# An antibody Fv against carbonyl reductase family member 4

A lysine near the end of a helix marks this site on carbonyl reductase family member 4 from Sauria. In the starting Fv, it meets aspartates and a phenylalanine from the heavy chain (HC), while the light chain (LC) reaches across to another helix and the loop after it.

Target sequence: MSKVCAVFGGSRGIGQAVAQLLAQKGYCVAVIARNLDRAQATVDGLGAGHLALSCDITKEEAIQKTFKEIENKLGHISCLVNAAGINRIRPQGQEKQKTWNQD

Starting design: VH: QVQLQQSGSELVRPGASVKLSCKASGYTFTGSDVHWVKQRPGQGLEWIGTIDELTGNIYYDEKFKNKATLTVDTSSSTAFMQLSSLTSEDSAVYFCTRLIFIRGRRTRFLYWGQGTLVTVSA VL: QAVVTQESALTTSPGETVTLTCRSSTGAVKASHYANWVQEKPDHFFTGLIGDTSHRMPGVPARFSGSLIGHKAALTITGAQTEDESVYFCALTRNRRIVFGGGTKLTVL

Computed backbone of the complex, before any changes:
Amino acid sequence: MSKVCAVFGGSRGIGQAVAQLLAQKGYCVAVIARNLDRAQATVDGLGAGHLALSCDITKEEAIQKTFKEIENKLGHISCLVNAAGINRIRPQGQEKQKTWNQD
Amino acid sequence: QVQLQQSGSELVRPGASVKLSCKASGYTFTGSDVHWVKQRPGQGLEWIGTIDELTGNIYYDEKFKNKATLTVDTSSSTAFMQLSSLTSEDSAVYFCTRLIFIRGRRTRFLYWGQGTLVTVSA
Amino acid sequence: QAVVTQESALTTSPGETVTLTCRSSTGAVKASHYANWVQEKPDHFFTGLIGDTSHRMPGVPARFSGSLIGHKAALTITGAQTEDESVYFCALTRNRRIVFGGGTKLTVL
Repeated sequence: MSKVCAVFGGSRGIGQAVAQLLAQKGYCVAVIARNLDRAQATVDGLGAGHLALSCDITKEEAIQKTFKEIENKLGHISCLVNAAGINRIRPQGQEKQKTWNQD
Repeated sequence: QVQLQQSGSELVRPGASVKLSCKASGYTFTGSDVHWVKQRPGQGLEWIGTIDELTGNIYYDEKFKNKATLTVDTSSSTAFMQLSSLTSEDSAVYFCTRLIFIRGRRTRFLYWGQGTLVTVSA
Repeated sequence: QAVVTQESALTTSPGETVTLTCRSSTGAVKASHYANWVQEKPDHFFTGLIGDTSHRMPGVPARFSGSLIGHKAALTITGAQTEDESVYFCALTRNRRIVFGGGTKLTVL
């Protein structure tokens, strides 16, 4: 059975790259992002058997519901990647380059 | 042996409401997405909405967001759909379906209830 | 708003191979659309055939197979039988929503 990884912040940046690598290595990947459409776009590139979820990580109840959904649909979570966070490159400008948190 | 048992036929008047039920049995997998589907005579299938049995999150098609209300009772594995302000356009067969994940696998199957006929008669 | 399109009708003969297709207006059908194929038997009996693009549901005869072909989901019946005369719907799932095709009426003569 494929092991399950949950990737928070998996819709862009390093989280997306990690989700892609984990899927290539045979993991079943749950991709979690604030915006479901963006999470789904990542899953579209992973192949069969992966799951896209939306979650507002600022709310503990939402995080716990997300974990429960993953376990019920995919099984025990073997690894957790947290690539969600504040990517902030524009402290002085209107437009800006994004920075992501490293795990 | 997954079985989805829907409530019986309804004959109702315009303007009334009706509440349909769909009870699941025979499965050991939880967390299914319960979809509700409308089929008018001679017509195809219209998706009404989805309720996540585990989280309670609800997703409606825009056409049905003011027509249908989806709920679940997880203790009895029963999903409900209430249809309000009924008109003749609501006369149809209504199905519950469940997208059931086999835990620890990448496989998901769509199981169907037997349908409930709703007839709105003036 | 995705539109899922199927052939409205196909005719085949016993023993022949026939393929039904399912196309999305928004682009190629991918594995992440989790294509499902369902058979509608008389009196609104819906029986699942295929889930996750290619996985036969328990009890479904081996002559039914699912695949992705040419950016479409496909249901192939290898060696059609007279009891296969039915309406077949595909369903694509995305963002917790289902979009159904219009159904294909298969006639087996």

All structures and binding effects here come from computation, not experiment. Numbering runs sequentially along each chain. Binder residues carry HC or LC, and residues without a chain label belong to the target. Each candidate is made from the incumbent, the best design so far, and compared with it.

## The helix around K73

The first candidate, HC D33Q/D52N, is predicted to diminish binding sharply. Both aspartates form salt bridges with K73 in the incumbent, and with neutral amides the Fv cannot be placed reliably. Losing that attraction probably outweighs any relief of the repulsion between HC D52 and target E69.

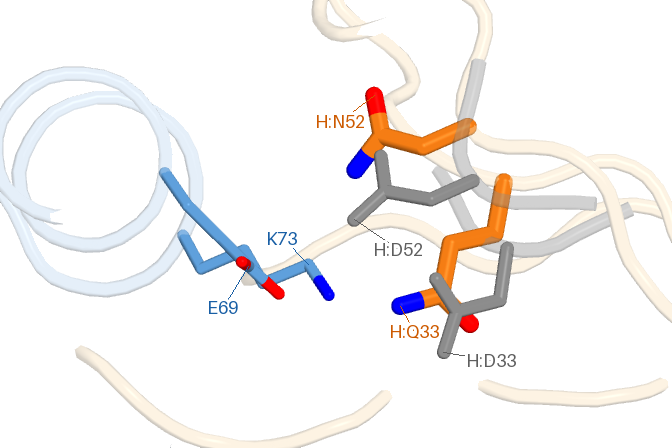
HC D33Q/D52N laid onto the earlier pose near E69 and K73, with old side chains gray, new ones orange and target residues blue. Each close-up shows one of several predicted models, with close polar atoms joined by dashes; the discussion ignores those that don't recur across predictions.

HC G31E/D52E with LC K30L leaves predicted binding about level. HC E31 and LC L30 settle against N72 and D44 respectively, which their predecessors only graze. However, HC E52 loses the K73 salt bridge while staying near E69, and HC T55 leaves K65. Gains and losses may cancel, and the incumbent stays.

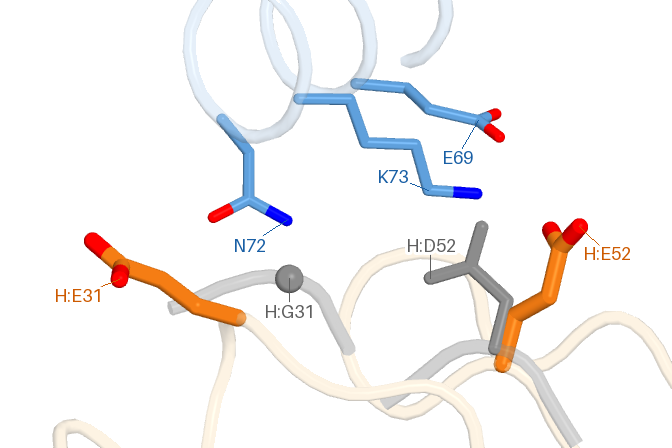
HC G31E/D52E beside target E69, N72 and K73.

HC T30S/F101Y/R105Y is predicted to diminish binding. In the incumbent, HC T30 hydrogen-bonds to N72, HC F101 lies against K73 and HC R105 against M1. The candidate has no dependable pose, so contacts cannot show which edit is responsible.

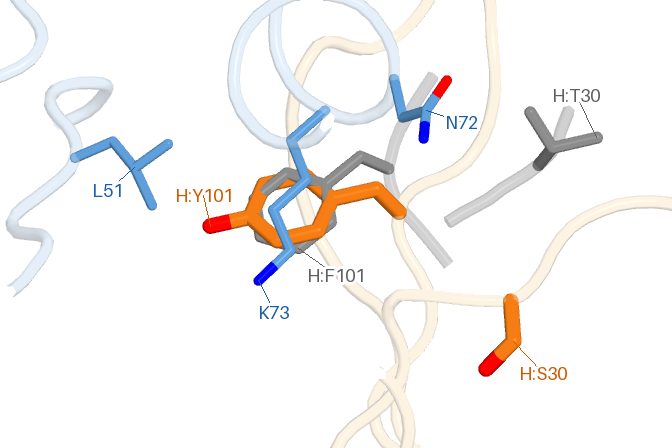
HC T30S/F101Y with target L51, N72 and K73.

With HC L54V/R105T, the prediction is a boost to binding, and both edits carry forward. The smaller valine keeps contact with K68 and E69 but gives up N72, while the threonine only brushes M1. Elsewhere, HC Y59 meets L36 and LC Y34 gains a hydrogen bond to the G49 backbone, although HC D33 now sits near the like-charged E69. Shorter side chains may let the Fv seat better, but neither edit is tested alone.

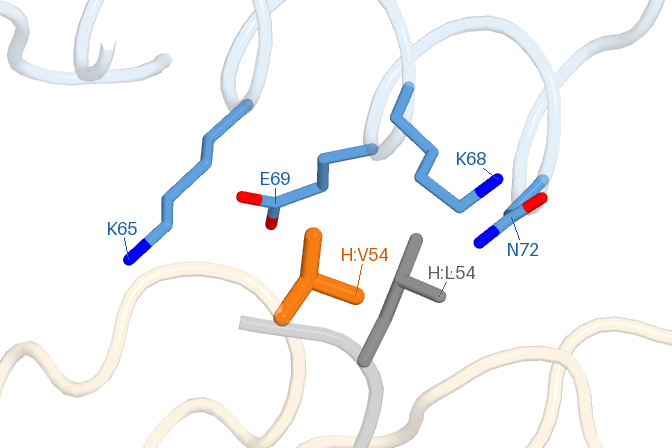
HC L54V beside target K65, K68, E69 and N72.

## CDR-H3 and the surrounding loops

Pairing HC G104R with LC R94Y is predicted to diminish binding greatly, and no reliable pose emerges. HC G104 scarcely reaches M1, whereas LC R94 rests on Q40 and forms a salt bridge with D44. Tyrosine cannot supply that charge, which makes the LC edit the likelier cause.

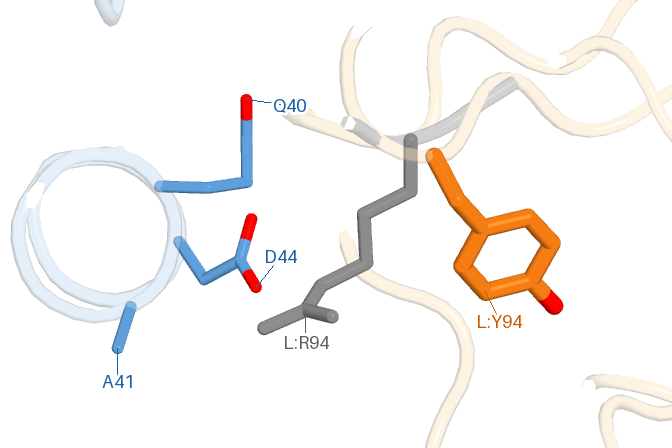
LC R94Y near target Q40, A41 and D44.

HC V54S with LC Y34M makes little difference to predicted binding and is not kept. Serine retains E69 but loses K68, and methionine gives up the tyrosine's hydrogen bonds to the G49 and H50 backbone. These contacts appear dispensable, at least in this combination.

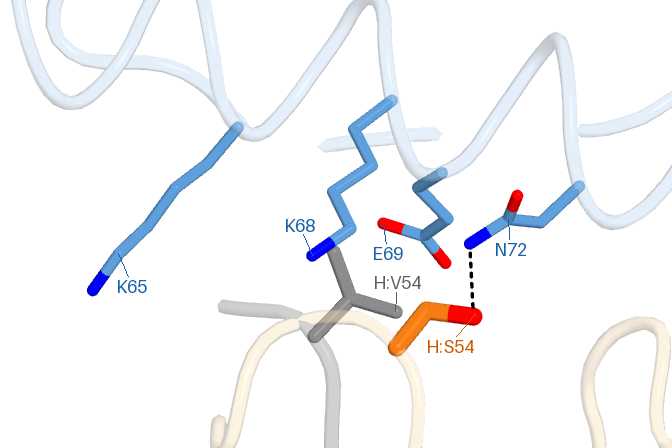
HC V54S beside target K65, K68, E69 and N72.

HC F101Y/G104R is predicted to boost binding and becomes the incumbent. Tyrosine keeps the ring against K73 and also reaches L51, while HC R104, like the glycine, hardly engages M1. HC R103 now lies against N72 and K73, and HC D52 regains its salt bridge to K73. An aromatic ring plausibly suits the surface formed by leucine and the lysine's hydrocarbon stem. Both edits appear earlier in losing candidates, so a combination's result need not apply to each of its parts.

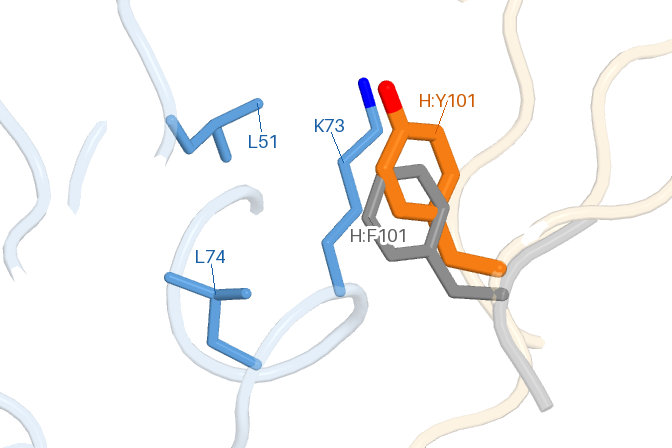
HC F101Y with target L51, K73 and L74.

For HC I58T with LC H55N/I98L, predicted binding is greatly diminished. None of these positions holds a lasting target contact before or after. Elsewhere, HC Y59 loses a hydrogen bond to S54 and HC R103 leaves K73, while LC S32 gains a hydrogen bond to D44. These mixed shifts do not explain so large a loss, though altered support for the loops might.

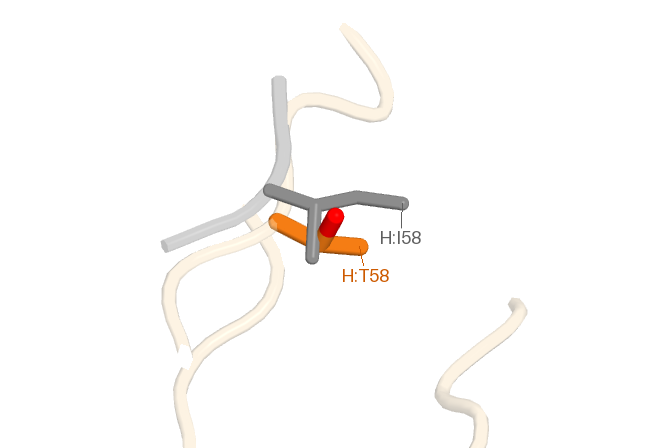
HC I58T, with no target residue close enough to draw.

## The L36–D44 helix and the L51–K73 surface

HC D52E with LC S32V/N95L is predicted to boost binding, and all three edits carry forward. LC V32 rests on G47, which the serine only skims. LC L95 trades the asparagine's hydrogen bonds to D37 and Q40 for packing along L36, D37 and Q40. HC E52 loses the K73 salt bridge, and LC R96 loses its own to E69. Better nonpolar fit on the light-chain side may outweigh these polar losses.

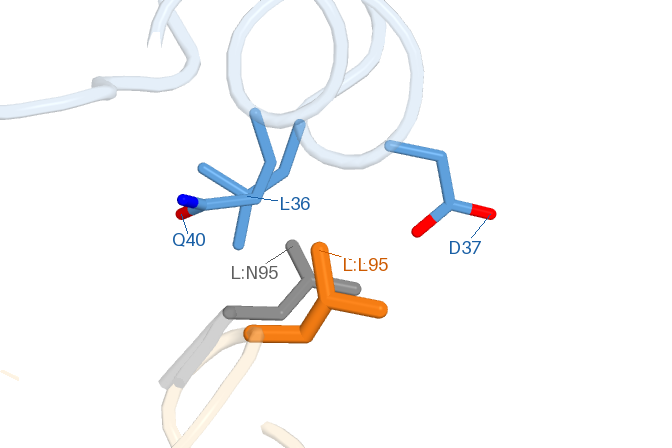
LC N95L beside target L36, D37 and Q40.

HC Y59R/Y101K is expected to diminish binding severely. In the incumbent, HC Y59 covers L36, and HC Y101 covers L51 and K73. The candidate cannot be positioned with confidence. Flexible cations are probably poor substitutes for rings on these surfaces, especially beside a target lysine.

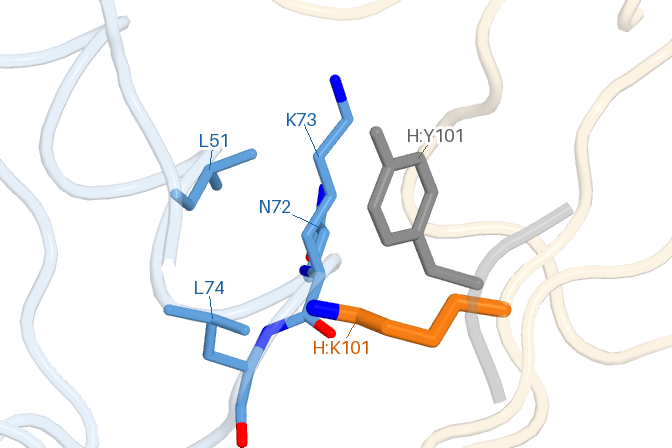
HC Y101K laid onto the earlier pose, with target L51, N72, K73 and L74.

Combining HC T30H with LC R94Q diminishes predicted binding. HC H30 makes a backbone hydrogen bond with N72, where threonine has only a glancing contact. Glutamine, however, loses the D44 salt bridge and finds no stable partner, and neighboring LC L95 slips off L36. This again suggests that the charge of LC R94 matters.

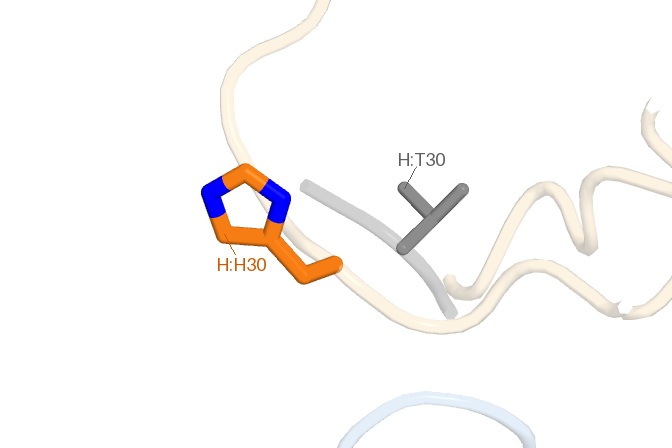
HC T30H, with the old binder laid onto the new pose and no target residue near enough to draw.

HC S32N/Y101A with LC L95S is predicted to diminish binding steeply. Alanine loses the ring's contacts with L51 and K73, and HC N32 adds only a faint touch on N72. LC S95 stays against L36 and Q40 and adds hydrogen bonds to D37 and Q40. The missing ring is the likeliest cause, though it is not isolated.

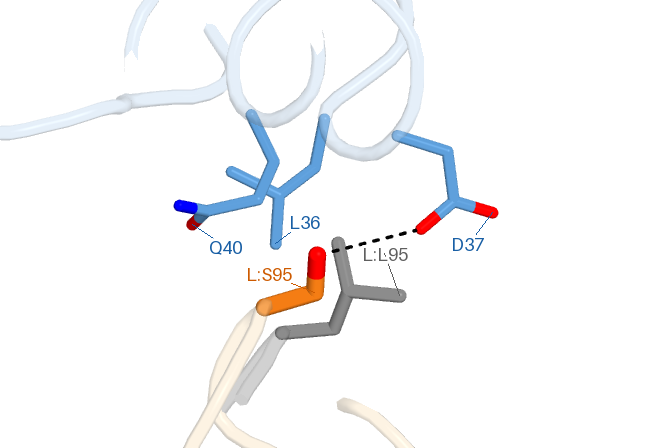
LC L95S beside target L36, D37 and Q40.

The reversions HC E52D and LC L95N leave predicted binding essentially unchanged, so the incumbent stays. Either acid sits near E69. Asparagine recovers its hydrogen bonds to D37 and Q40 while leaving L36, and LC R96 regains its E69 salt bridge. Because this candidate retains only LC S32V from the previously accepted trio, the valine probably accounts for much of that gain.

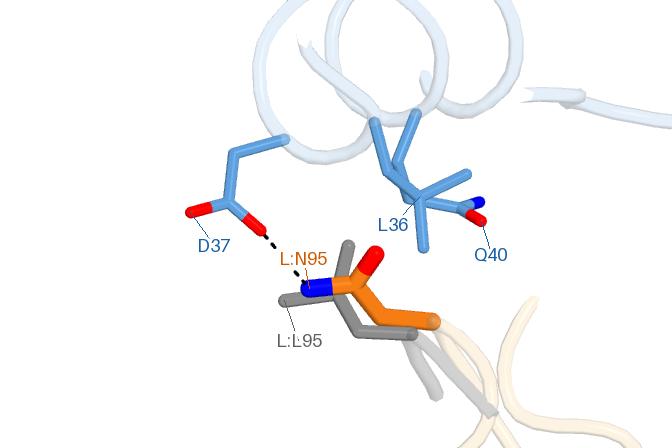
LC L95N with target L36, D37 and Q40.

## The N-terminus, the G47 loop and the CDR-H3 contacts

HC Y101W/R106K is predicted to diminish binding. Tryptophan keeps K73 but loses L51. HC R106 lies across M1, C28 and L74, hydrogen-bonding to S2 and the L74 backbone, whereas lysine retains only C28 and the bond to L74. Ring shape and arginine's branched hydrogen-bonding group may both matter, even when aromaticity and charge are conserved.

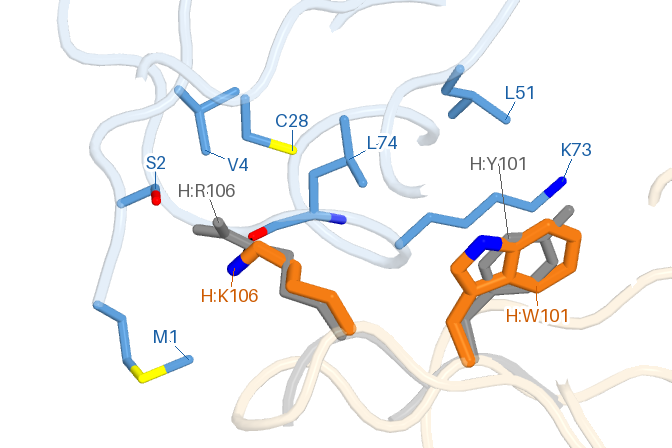
HC Y101W/R106K among target M1, S2, C28, L51, K73 and L74.

HC R106W with LC Y34T/R94N greatly diminishes predicted binding. The edits replace the arginine at the target's N-terminus, the tyrosine against A48 and G49, and the salt-bridge partner of D44. Without a trustworthy pose, the loss cannot be apportioned, although the earlier tolerance of LC Y34M points toward the arginines.

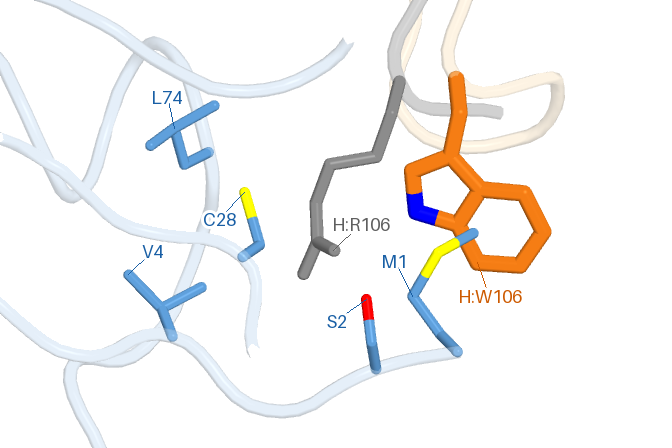
HC R106W laid onto the earlier pose, near target M1, S2, V4, C28 and L74.

Together, HC Y101F and LC V32S are predicted to diminish binding. Phenylalanine still contacts L51 and K73, while serine leaves G47 to hydrogen-bond with D44, and LC Y34 loses A48. The preserved ring contacts suggest that the valine is the greater loss, though the tyrosine hydroxyl may contribute.

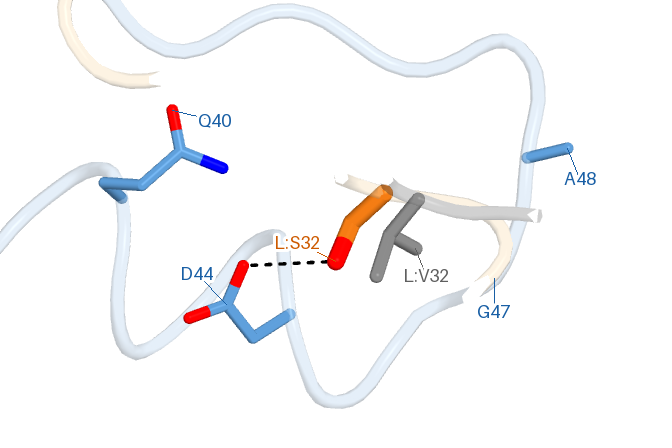
LC V32S near target Q40, D44, G47 and A48.

HC F29L/Y101K is predicted to diminish binding heavily. HC F29 only grazes N72, and leucine makes no persistent contact. HC K101 loses L51 and merely skims N72 and K73, while HC R103 lets go of E71 and N72. This fits a need for a ring at HC 101, although HC F29L could also disturb its own loop.

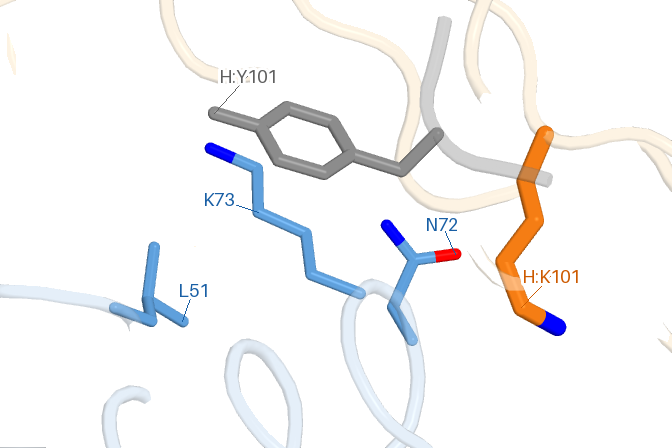
HC Y101K beside target L51, N72 and K73.

## The whole interface

The best design carries HC D52E/L54V/F101Y/G104R/R105T and LC S32V/N95L. Together these edits are predicted to boost binding greatly over the start, and the interface is modelled with confidence.

Final design: VH: QVQLQQSGSELVRPGASVKLSCKASGYTFTGSDVHWVKQRPGQGLEWIGTIEEVTGNIYYDEKFKNKATLTVDTSSSTAFMQLSSLTSEDSAVYFCTRLIYIRRTRTRFLYWGQGTLVTVSA VL: QAVVTQESALTTSPGETVTLTCRSSTGAVKAVHYANWVQEKPDHFFTGLIGDTSHRMPGVPARFSGSLIGHKAALTITGAQTEDESVYFCALTRLRRIVFGGGTKLTVL

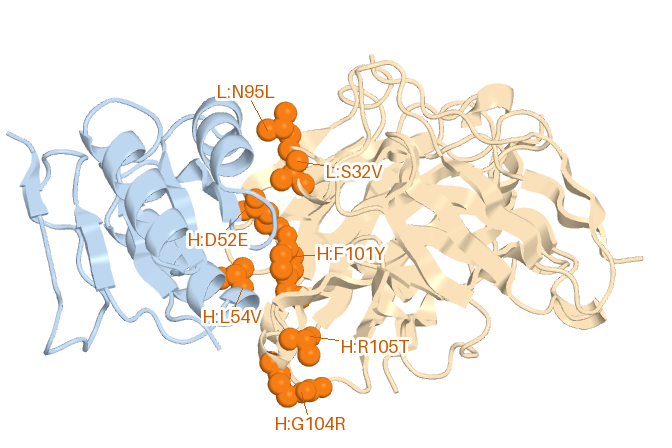
The final complex, with the target pale blue, the binder pale orange and side chains that differ from the start as orange spheres.

The predictions favor an aromatic ring at HC 101, preferably tyrosine, against L51 and K73, with the acid HC D33 pairing with that lysine. They favor arginine at LC 94 for D44, arginine at HC 106 for the N-terminus and L74, and a small nonpolar side chain such as valine at LC 32 against G47. Because the edits come in groups, these preferences are inferences.

There appears to be more freedom at HC 52 (aspartate or glutamate), HC 54 (valine or serine) and LC 95 (leucine or asparagine). The predictions argue against neutralizing both acids beside K73, placing lysine or alanine at HC 101, and replacing LC R94 or HC R106. They also caution against treating loop residues as free to change merely because they do not touch the target.